How can a small helical protein cover a large aromatic side chain while also satisfying the mixed charges around it? That was the problem posed by this winged helix-turn-helix domain-containing protein from Pseudomonas. Its largely helical site held a tryptophan and a tyrosine among arginines and aspartates.

Target sequence: MPVPTYDQFIEPILRFLAAHPEGAIAGEAHEAAAVTLGLSEAQRQETISSGQATYKSRSGWAHDRVRSMNPTF

The starting minibinder, 85 residues long: MSRRDRRRVRRLIVRIFDAAERLKGSSRAALRRAVRRLARATLRDLGISDADIERLTTELTELARSGRPVDEIMDASYAAILAGF

Backbone model:
């Protein structure tokens, strides 16, 4: 199964940030999204060419997209 | 390069992607003007020369028009900007 697309990370990131108006650590948001999307260990192990985990790259971009829509996040 | 600076670069990339989506169907020149405006607003503050910003504007515009998956465009855009330092 392929790692979920960048677009698929957007909703779980948004839900997590909305549920934590006090603020949250970025890594917590990305992990919460990975849990919500049901990533397997194999999917978590996949890396992009830089060596970063694919899911962390995609969730990170989704997180930045959510911030651009609502800067308070 | 600081963590704050990296965040600003990533935000720039997201804004370029948003501009490309809004300008779907528009000319390359229209997209390029939008990319240049966005790149100058961030990259001058980060110490990148005007010459490098023009080169990056061309490269970022072509990436945004490439038809590749979004995350590949964003990762490639990030690498291109970091290589300019």
């Amino acid at each position: 199964m392929p790692v979920p697309t960048y677009d698929q990370f957007i909703e779980p990131i948004l839900r997590f940030l909305a549920a934590h108006p006090e603020g949250a650590i970025a890594g917590e948001a990305h992990e919460a999204a990975a849990v919500t999307l049901g990533l397997s260990e194999a999917q978590r192990q996949e890396t992009i060419s830089s060596g970063q985990a694919t899911y962390k790259s995609r969730s990170g971009w989704a997180h930045d997209r959510v911030r651009s829509m609502n800067p308070t996040f | 390069m600081s963590r704050r600076d990296r965040r600003r670069v990533r935000r720039l990339i997201v804004r370029i992607f948003d501009a490309a989506e809004r300008l779907k169907g528009s000319s390359r020149a229209a997209l390029r003007r939008a990319v240049r405006r966005l790149a100058r607003a961030t990259l001058r503050d980060l110490g990148i020369s005007d010459a490098d910003i023009e080169r990056l504007t061309t490269e970022l515009t072509e990436l945004a028009r490439s038809g590749r998956p979004v995350d590949e465009i964003m990762d490639a855009s990030y690498a291109a900007i970091l290589a300019g330092f």

The structures and the direction of every binding change described here came from computation, and none was checked by measurement.

The binder met the site with helices 1 and 4. Its R10, I13, V14, M74 and Y78 gathered around the target's W61, and its V70 and M74 lay against the target's Y6. Each mutant was compared with the parent sequence, meaning the best design up to that point.

## Mutant 1: R10M/F17E

With R10M/F17E, both in helix 1, predicted affinity fell sharply. The binder's R10 had rested on the target's W61 and formed a salt bridge with its D64, while F17 only grazed the target's Y6. The mutant could not be placed reliably. Methionine cannot form that bridge, and glutamate put a charge where a nonpolar ring had been, so either edit could have been responsible.

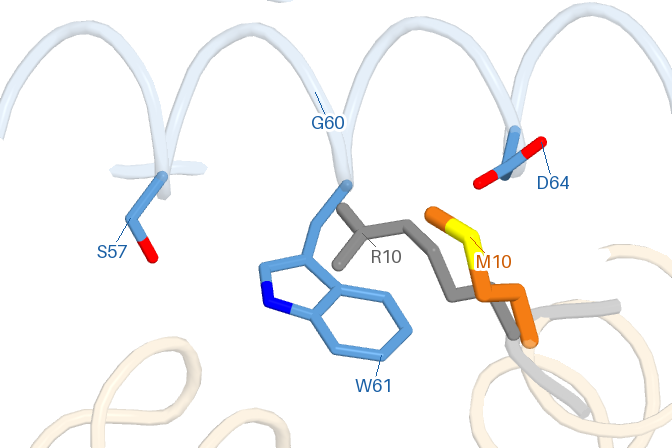
R10M near target S57, G60, W61 and D64, with the old side chain in gray, the new one in orange and target residues in blue. These views use one predicted model apiece and draw its polar contacts as dashes; the text goes by what most predictions agree on, which may be fewer bonds.

## Mutant 2: I13L/V70S

Predicted affinity decreased steeply for I13L/V70S. In the parent, I13 in helix 1 touched the target's W61, and V70 in helix 4 touched its Y6. Leucine branches differently and serine is small and polar, so both aromatic contacts may have suffered. No dependable pose emerged to distinguish them.

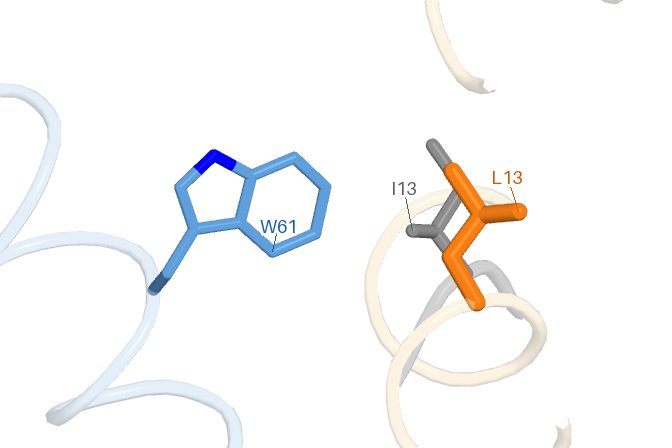
I13L beside the target's W61.

## Mutant 3: F17I/A30R

F17I/A30R increased predicted affinity and became the parent sequence. In helix 1, isoleucine gave up phenylalanine's faint contact with the target's Y6. Position 30, in helix 2, had no lasting contact with the target before or after. The contacts did not explain the gain, and neither edit was tested alone.

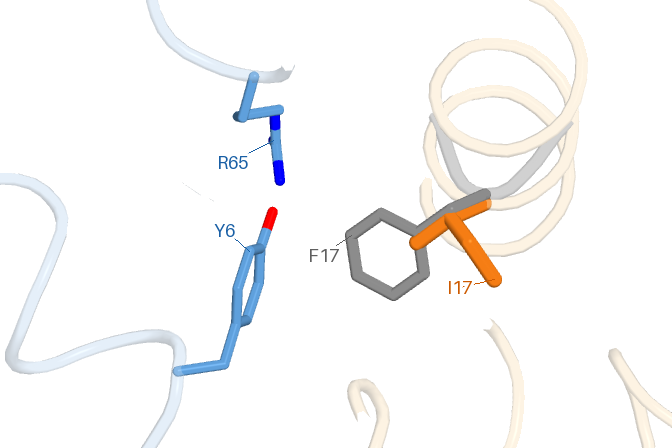
F17I with target Y6 and R65.

## Mutant 4: R10K/D75F

R10K/D75F brought a large fall in predicted affinity and left the binder's position uncertain. Lysine kept the charge of R10 but lacked the flat guanidinium group that suits both a tryptophan ring and a carboxylate. In helix 4, phenylalanine could not replace the hydrogen bonds from D75 to the target's S57 and W61. Either loss might have mattered.

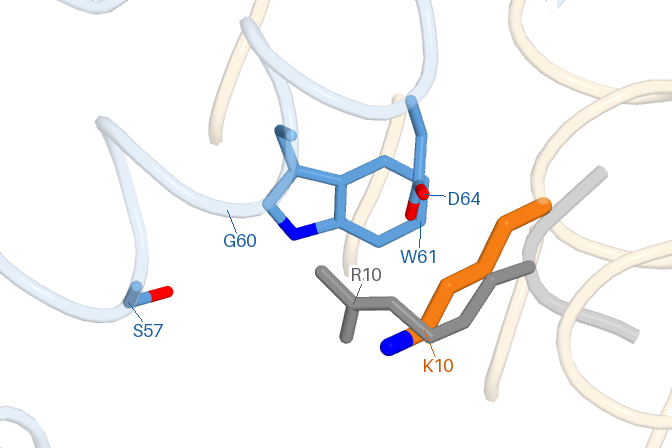
R10K with target S57, G60, W61 and D64.

## Mutant 5: E21R

Predicted affinity rose substantially with E21R. The glutamate in helix 1 had scarcely reached the target's R65, whereas the arginine formed a salt bridge with the target's D7. A longer side chain of opposite charge apparently found a partner that glutamate would have repelled. E21R joined the parent sequence.

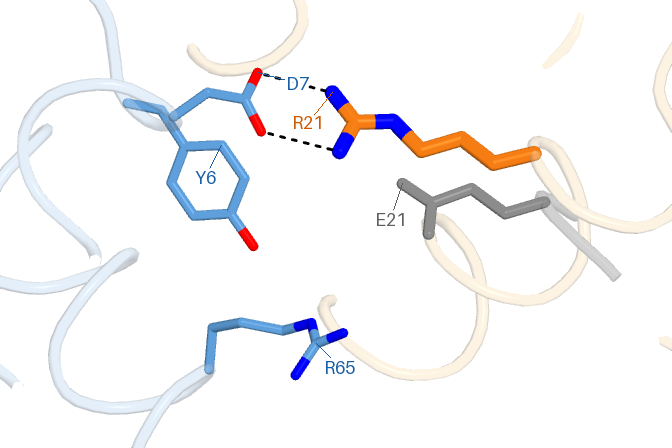
E21R with target Y6, D7 and R65.

## Mutant 6: D71W

For D71W, in helix 4, predicted affinity fell a long way. The aspartate had lain against the target's R58 in a salt bridge. The tryptophan instead touched the target's D7 and I10, and the binder shifted. Its R10 lost the bridge to target D64, and its V14 left target W61 and D64. The original charge pair probably helped hold the whole binder in register.

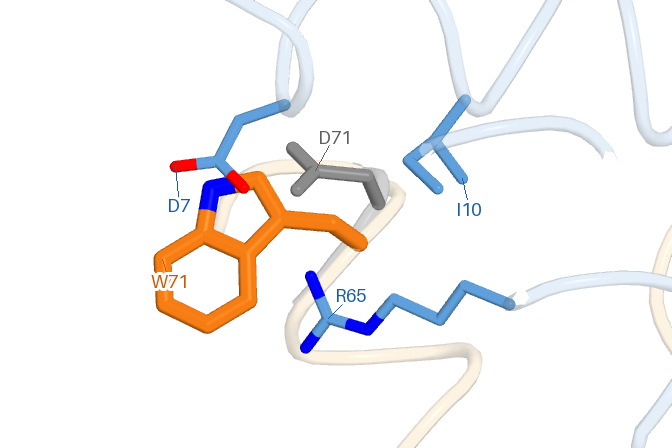
D71W with target D7, I10 and R65, the parent overlaid on the mutant's pose.

## Mutant 7: M74Y

M74Y decreased predicted affinity greatly. From helix 4, the flexible methionine had contacted both Y6 and W61 on the target. With tyrosine, no convincing complex was found. A rigid ring tipped with a hydroxyl may have been unable to fit against both aromatics as methionine did.

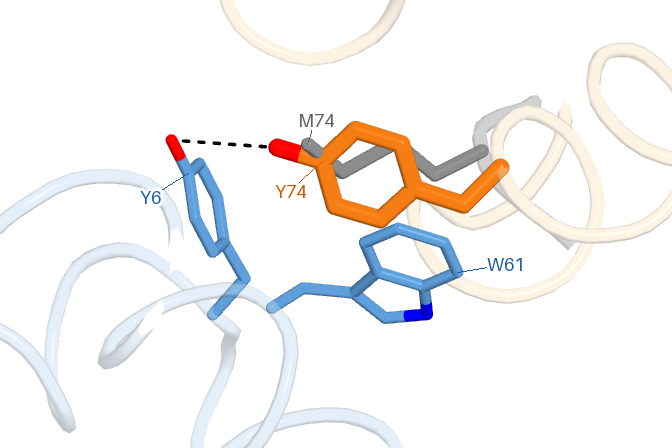
M74Y with target Y6 and W61.

## Mutant 8: D18A

A steep fall in predicted affinity followed D18A. This helix 1 aspartate had nestled against the target's R65 and paired with its charge. Alanine offered neither the reach nor the charge, and the mutant had no reliable pose, suggesting that this salt bridge was an anchor.

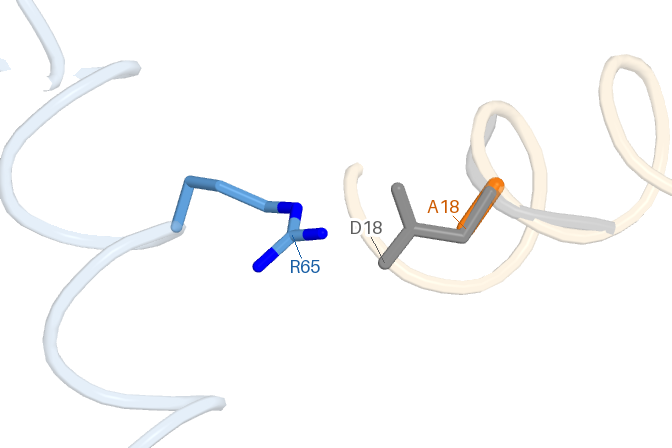
D18A with target R65, the mutant overlaid on the parent's pose.

## Mutant 9: R21F/D71N/M74L

Predicted affinity was much decreased by R21F/D71N/M74L. The binder adopted a different pose, with F21 against the target's M69, N70 and F73, and N71 and L74 against its R15. Gone were the salt bridges from binder R21 and D71 to target D7 and R58, along with M74's aromatic contacts. Removing charges from both helices plausibly undid the orientation, though no single edit could be blamed.

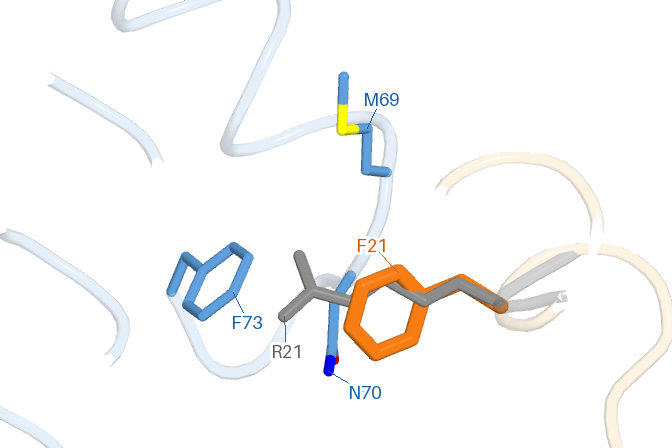
R21F with target M69, N70 and F73, the parent overlaid on the mutant's pose.

## Mutant 10: R10A

R10A made predicted affinity fall markedly. Alanine still touched the target's W61, but the salt bridge with its D64 disappeared. This isolated edit suggested that merely touching the tryptophan was not enough, and that arginine's charge and length contributed much of its value.

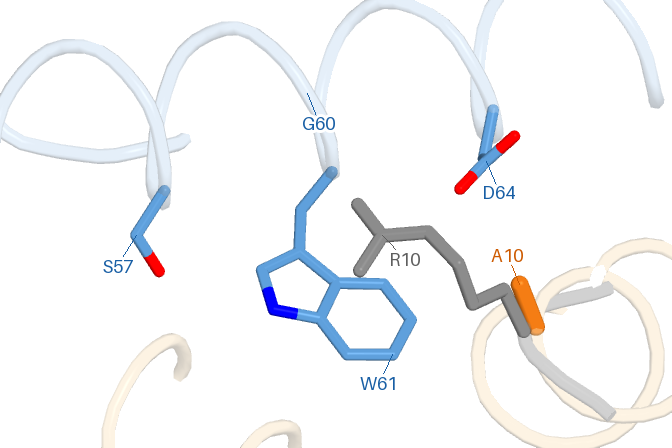
R10A with target S57, G60, W61 and D64.

## Mutant 11: A64L/Y78F/G84V

Predicted affinity rose with A64L/Y78F/G84V, and all three edits were carried forward. In helix 4, F78 leaned on the target's W61 just as tyrosine had, so the hydroxyl appeared dispensable. Binder positions 64 (helix 3) and 84 (helix 4) made no persistent target contact in either form. Larger nonpolar residues may have firmed up the binder's fold, but the contacts left the gain unexplained.

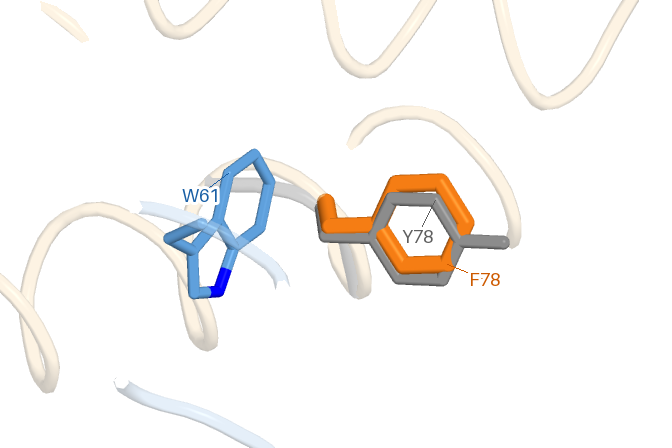
Y78F beside the target's W61.

## Mutant 12: V14N/D71S

Combining V14N with D71S decreased predicted affinity severely. The helix 1 valine had fitted against the target's W61, D64 and R65. Asparagine made that spot polar, while serine removed the charge that paired with the target's R58. Both were plausible causes, and no pose was trustworthy enough to say more.

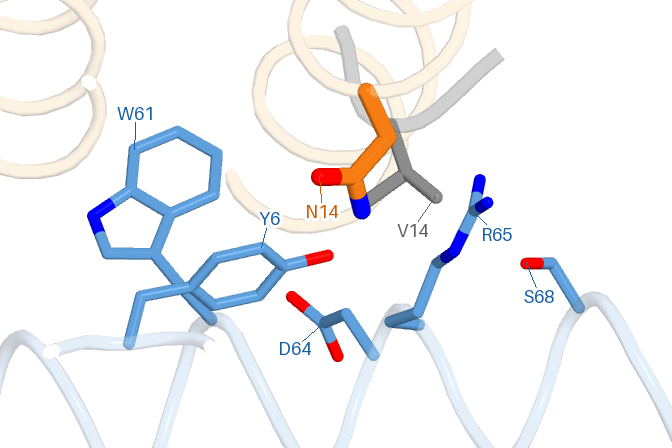
V14N with target Y6, W61, D64, R65 and S68.

## Mutant 13: D71Y

With D71Y, predicted affinity fell far below the parent's. Like tryptophan, tyrosine traded the salt bridge with target R58 for contact with target D7 and I10, this time in a different pose. Aromatic bulk seemed a poor substitute for a short, acidic side chain.

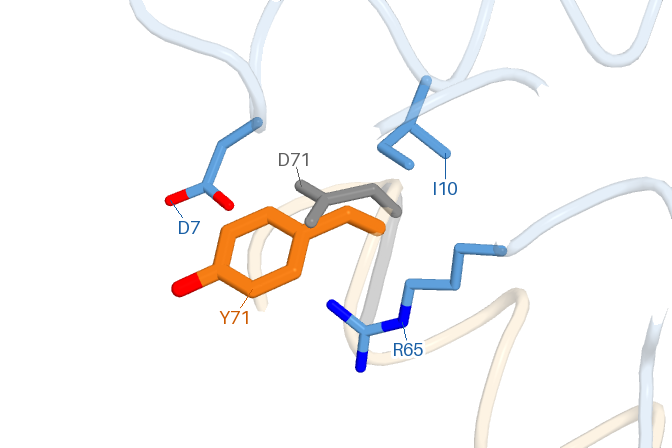
D71Y with target D7, I10 and R65, the parent overlaid on the mutant's pose.

## Mutant 14: V14E/F78M

V14E/F78M produced a large decrease in predicted affinity, with no well-defined complex. Both original residues had touched the target's W61. Glutamate would have brought a negative charge into a snug space near the target's D64, and methionine removed an aromatic ring. Their effects could not be separated.

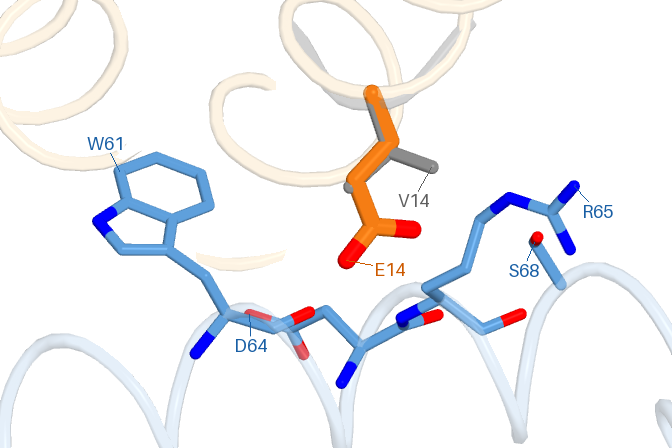
V14E with target W61, D64, R65 and S68, the mutant overlaid on the parent's pose.

## Mutant 15: V14Y/R21Q

Predicted affinity fell heavily for V14Y/R21Q. Tyrosine kept valine's partners and added hydrogen bonds to the target's D64 and the backbone of its R65. Glutamine, however, reduced the salt bridge with target D7 to a hydrogen bond.

Elsewhere, binder D18 stopped packing against target R65, and binder D75 lost its hydrogen bond to target S57. Binder R7 also moved away from the like charge of target R67. The new bonds and that relief apparently did not offset the losses.

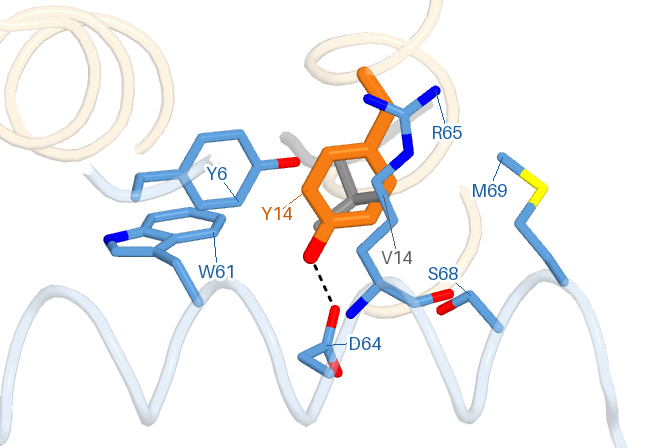
V14Y with target Y6, W61, D64, R65, S68 and M69.

## Mutant 16: R10M/V14W/V70D

For R10M/V14W/V70D, predicted affinity decreased sharply. Methionine stayed against the target's W61 and D64, without the salt bridge. Tryptophan contacted the target's Y6, W61 and R65 and hydrogen-bonded to the W61 backbone, while D70 only brushed the Y6 that valine had rested on.

The binder's R21 exchanged its bridge with target D7 for a hydrogen bond to Y6, ending up near the positive R65, against which binder D18 no longer packed. The bulky ring may have disturbed its neighbours, although the other edits had likely costs too.

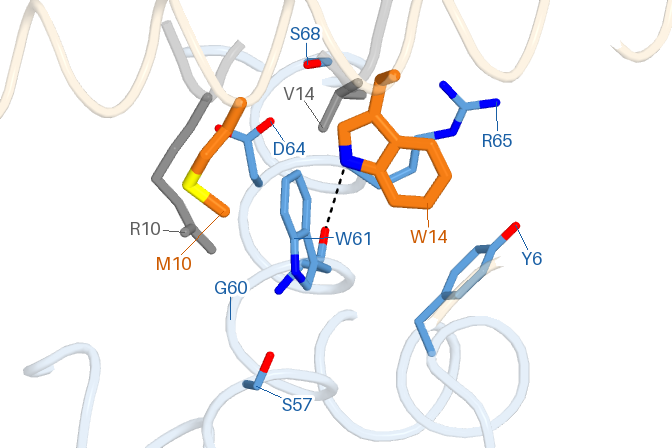
V14W and R10M with target Y6, S57, G60, W61, D64, R65 and S68.

## Mutant 17: R10V/V14P

R10V/V14P led to a deep fall in predicted affinity, and the binder could not be positioned with confidence. Both parent residues had contacted the target's W61 and D64. Valine could not reproduce arginine's salt bridge, and proline, lacking a backbone NH, may have distorted helix 1.

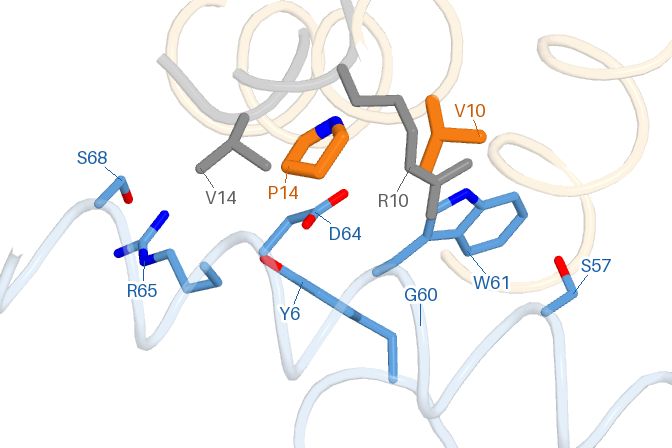
V14P and R10V with target Y6, S57, G60, W61, D64, R65 and S68.

## What the predictions favored

The best design was mutant 11, which carried F17I, E21R, A30R, A64L, Y78F and G84V. Its interface was modelled with confidence, and its predicted affinity was far above the start's.

Final sequence: MSRRDRRRVRRLIVRIIDAARRLKGSSRARLRRAVRRLARATLRDLGISDADIERLTTELTELLRSGRPVDEIMDASFAAILAVF

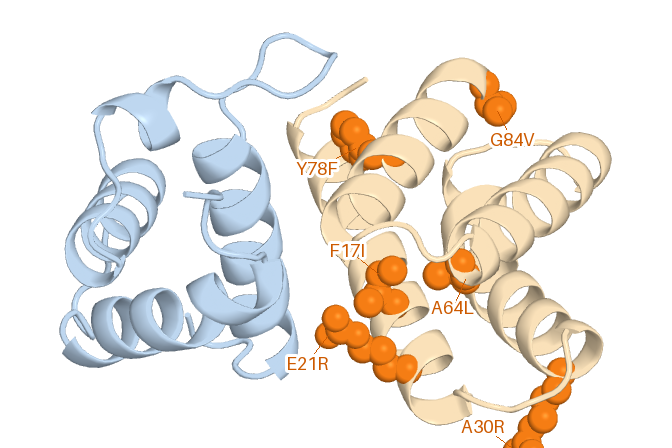
The final complex, with the target in pale blue, the binder in pale orange and side chains that differ from the start as orange spheres.

The predictions favored a nonpolar core bordered by matched charges. The clearest evidence came from single edits, which supported arginine at binder position 10 for target D64, aspartate at 18 for target R65, arginine at 21 for target D7, and aspartate at 71 for target R58. At 74, flexible methionine was preferred to tyrosine against the target's Y6 and W61.

Combined edits gave more tentative support for keeping the binder's compact V14, its I13 and an aromatic residue at 78 around target W61, with V70 against target Y6 and D75 hydrogen-bonding to target S57 and W61.

The changes to avoid were neutralizing the paired charges, placing aromatic rings at binder positions 71 or 74 and, less certainly, making 70 polar or making 14 polar, bulky or proline. In these models, extra contacts did not compensate when a salt bridge was lost.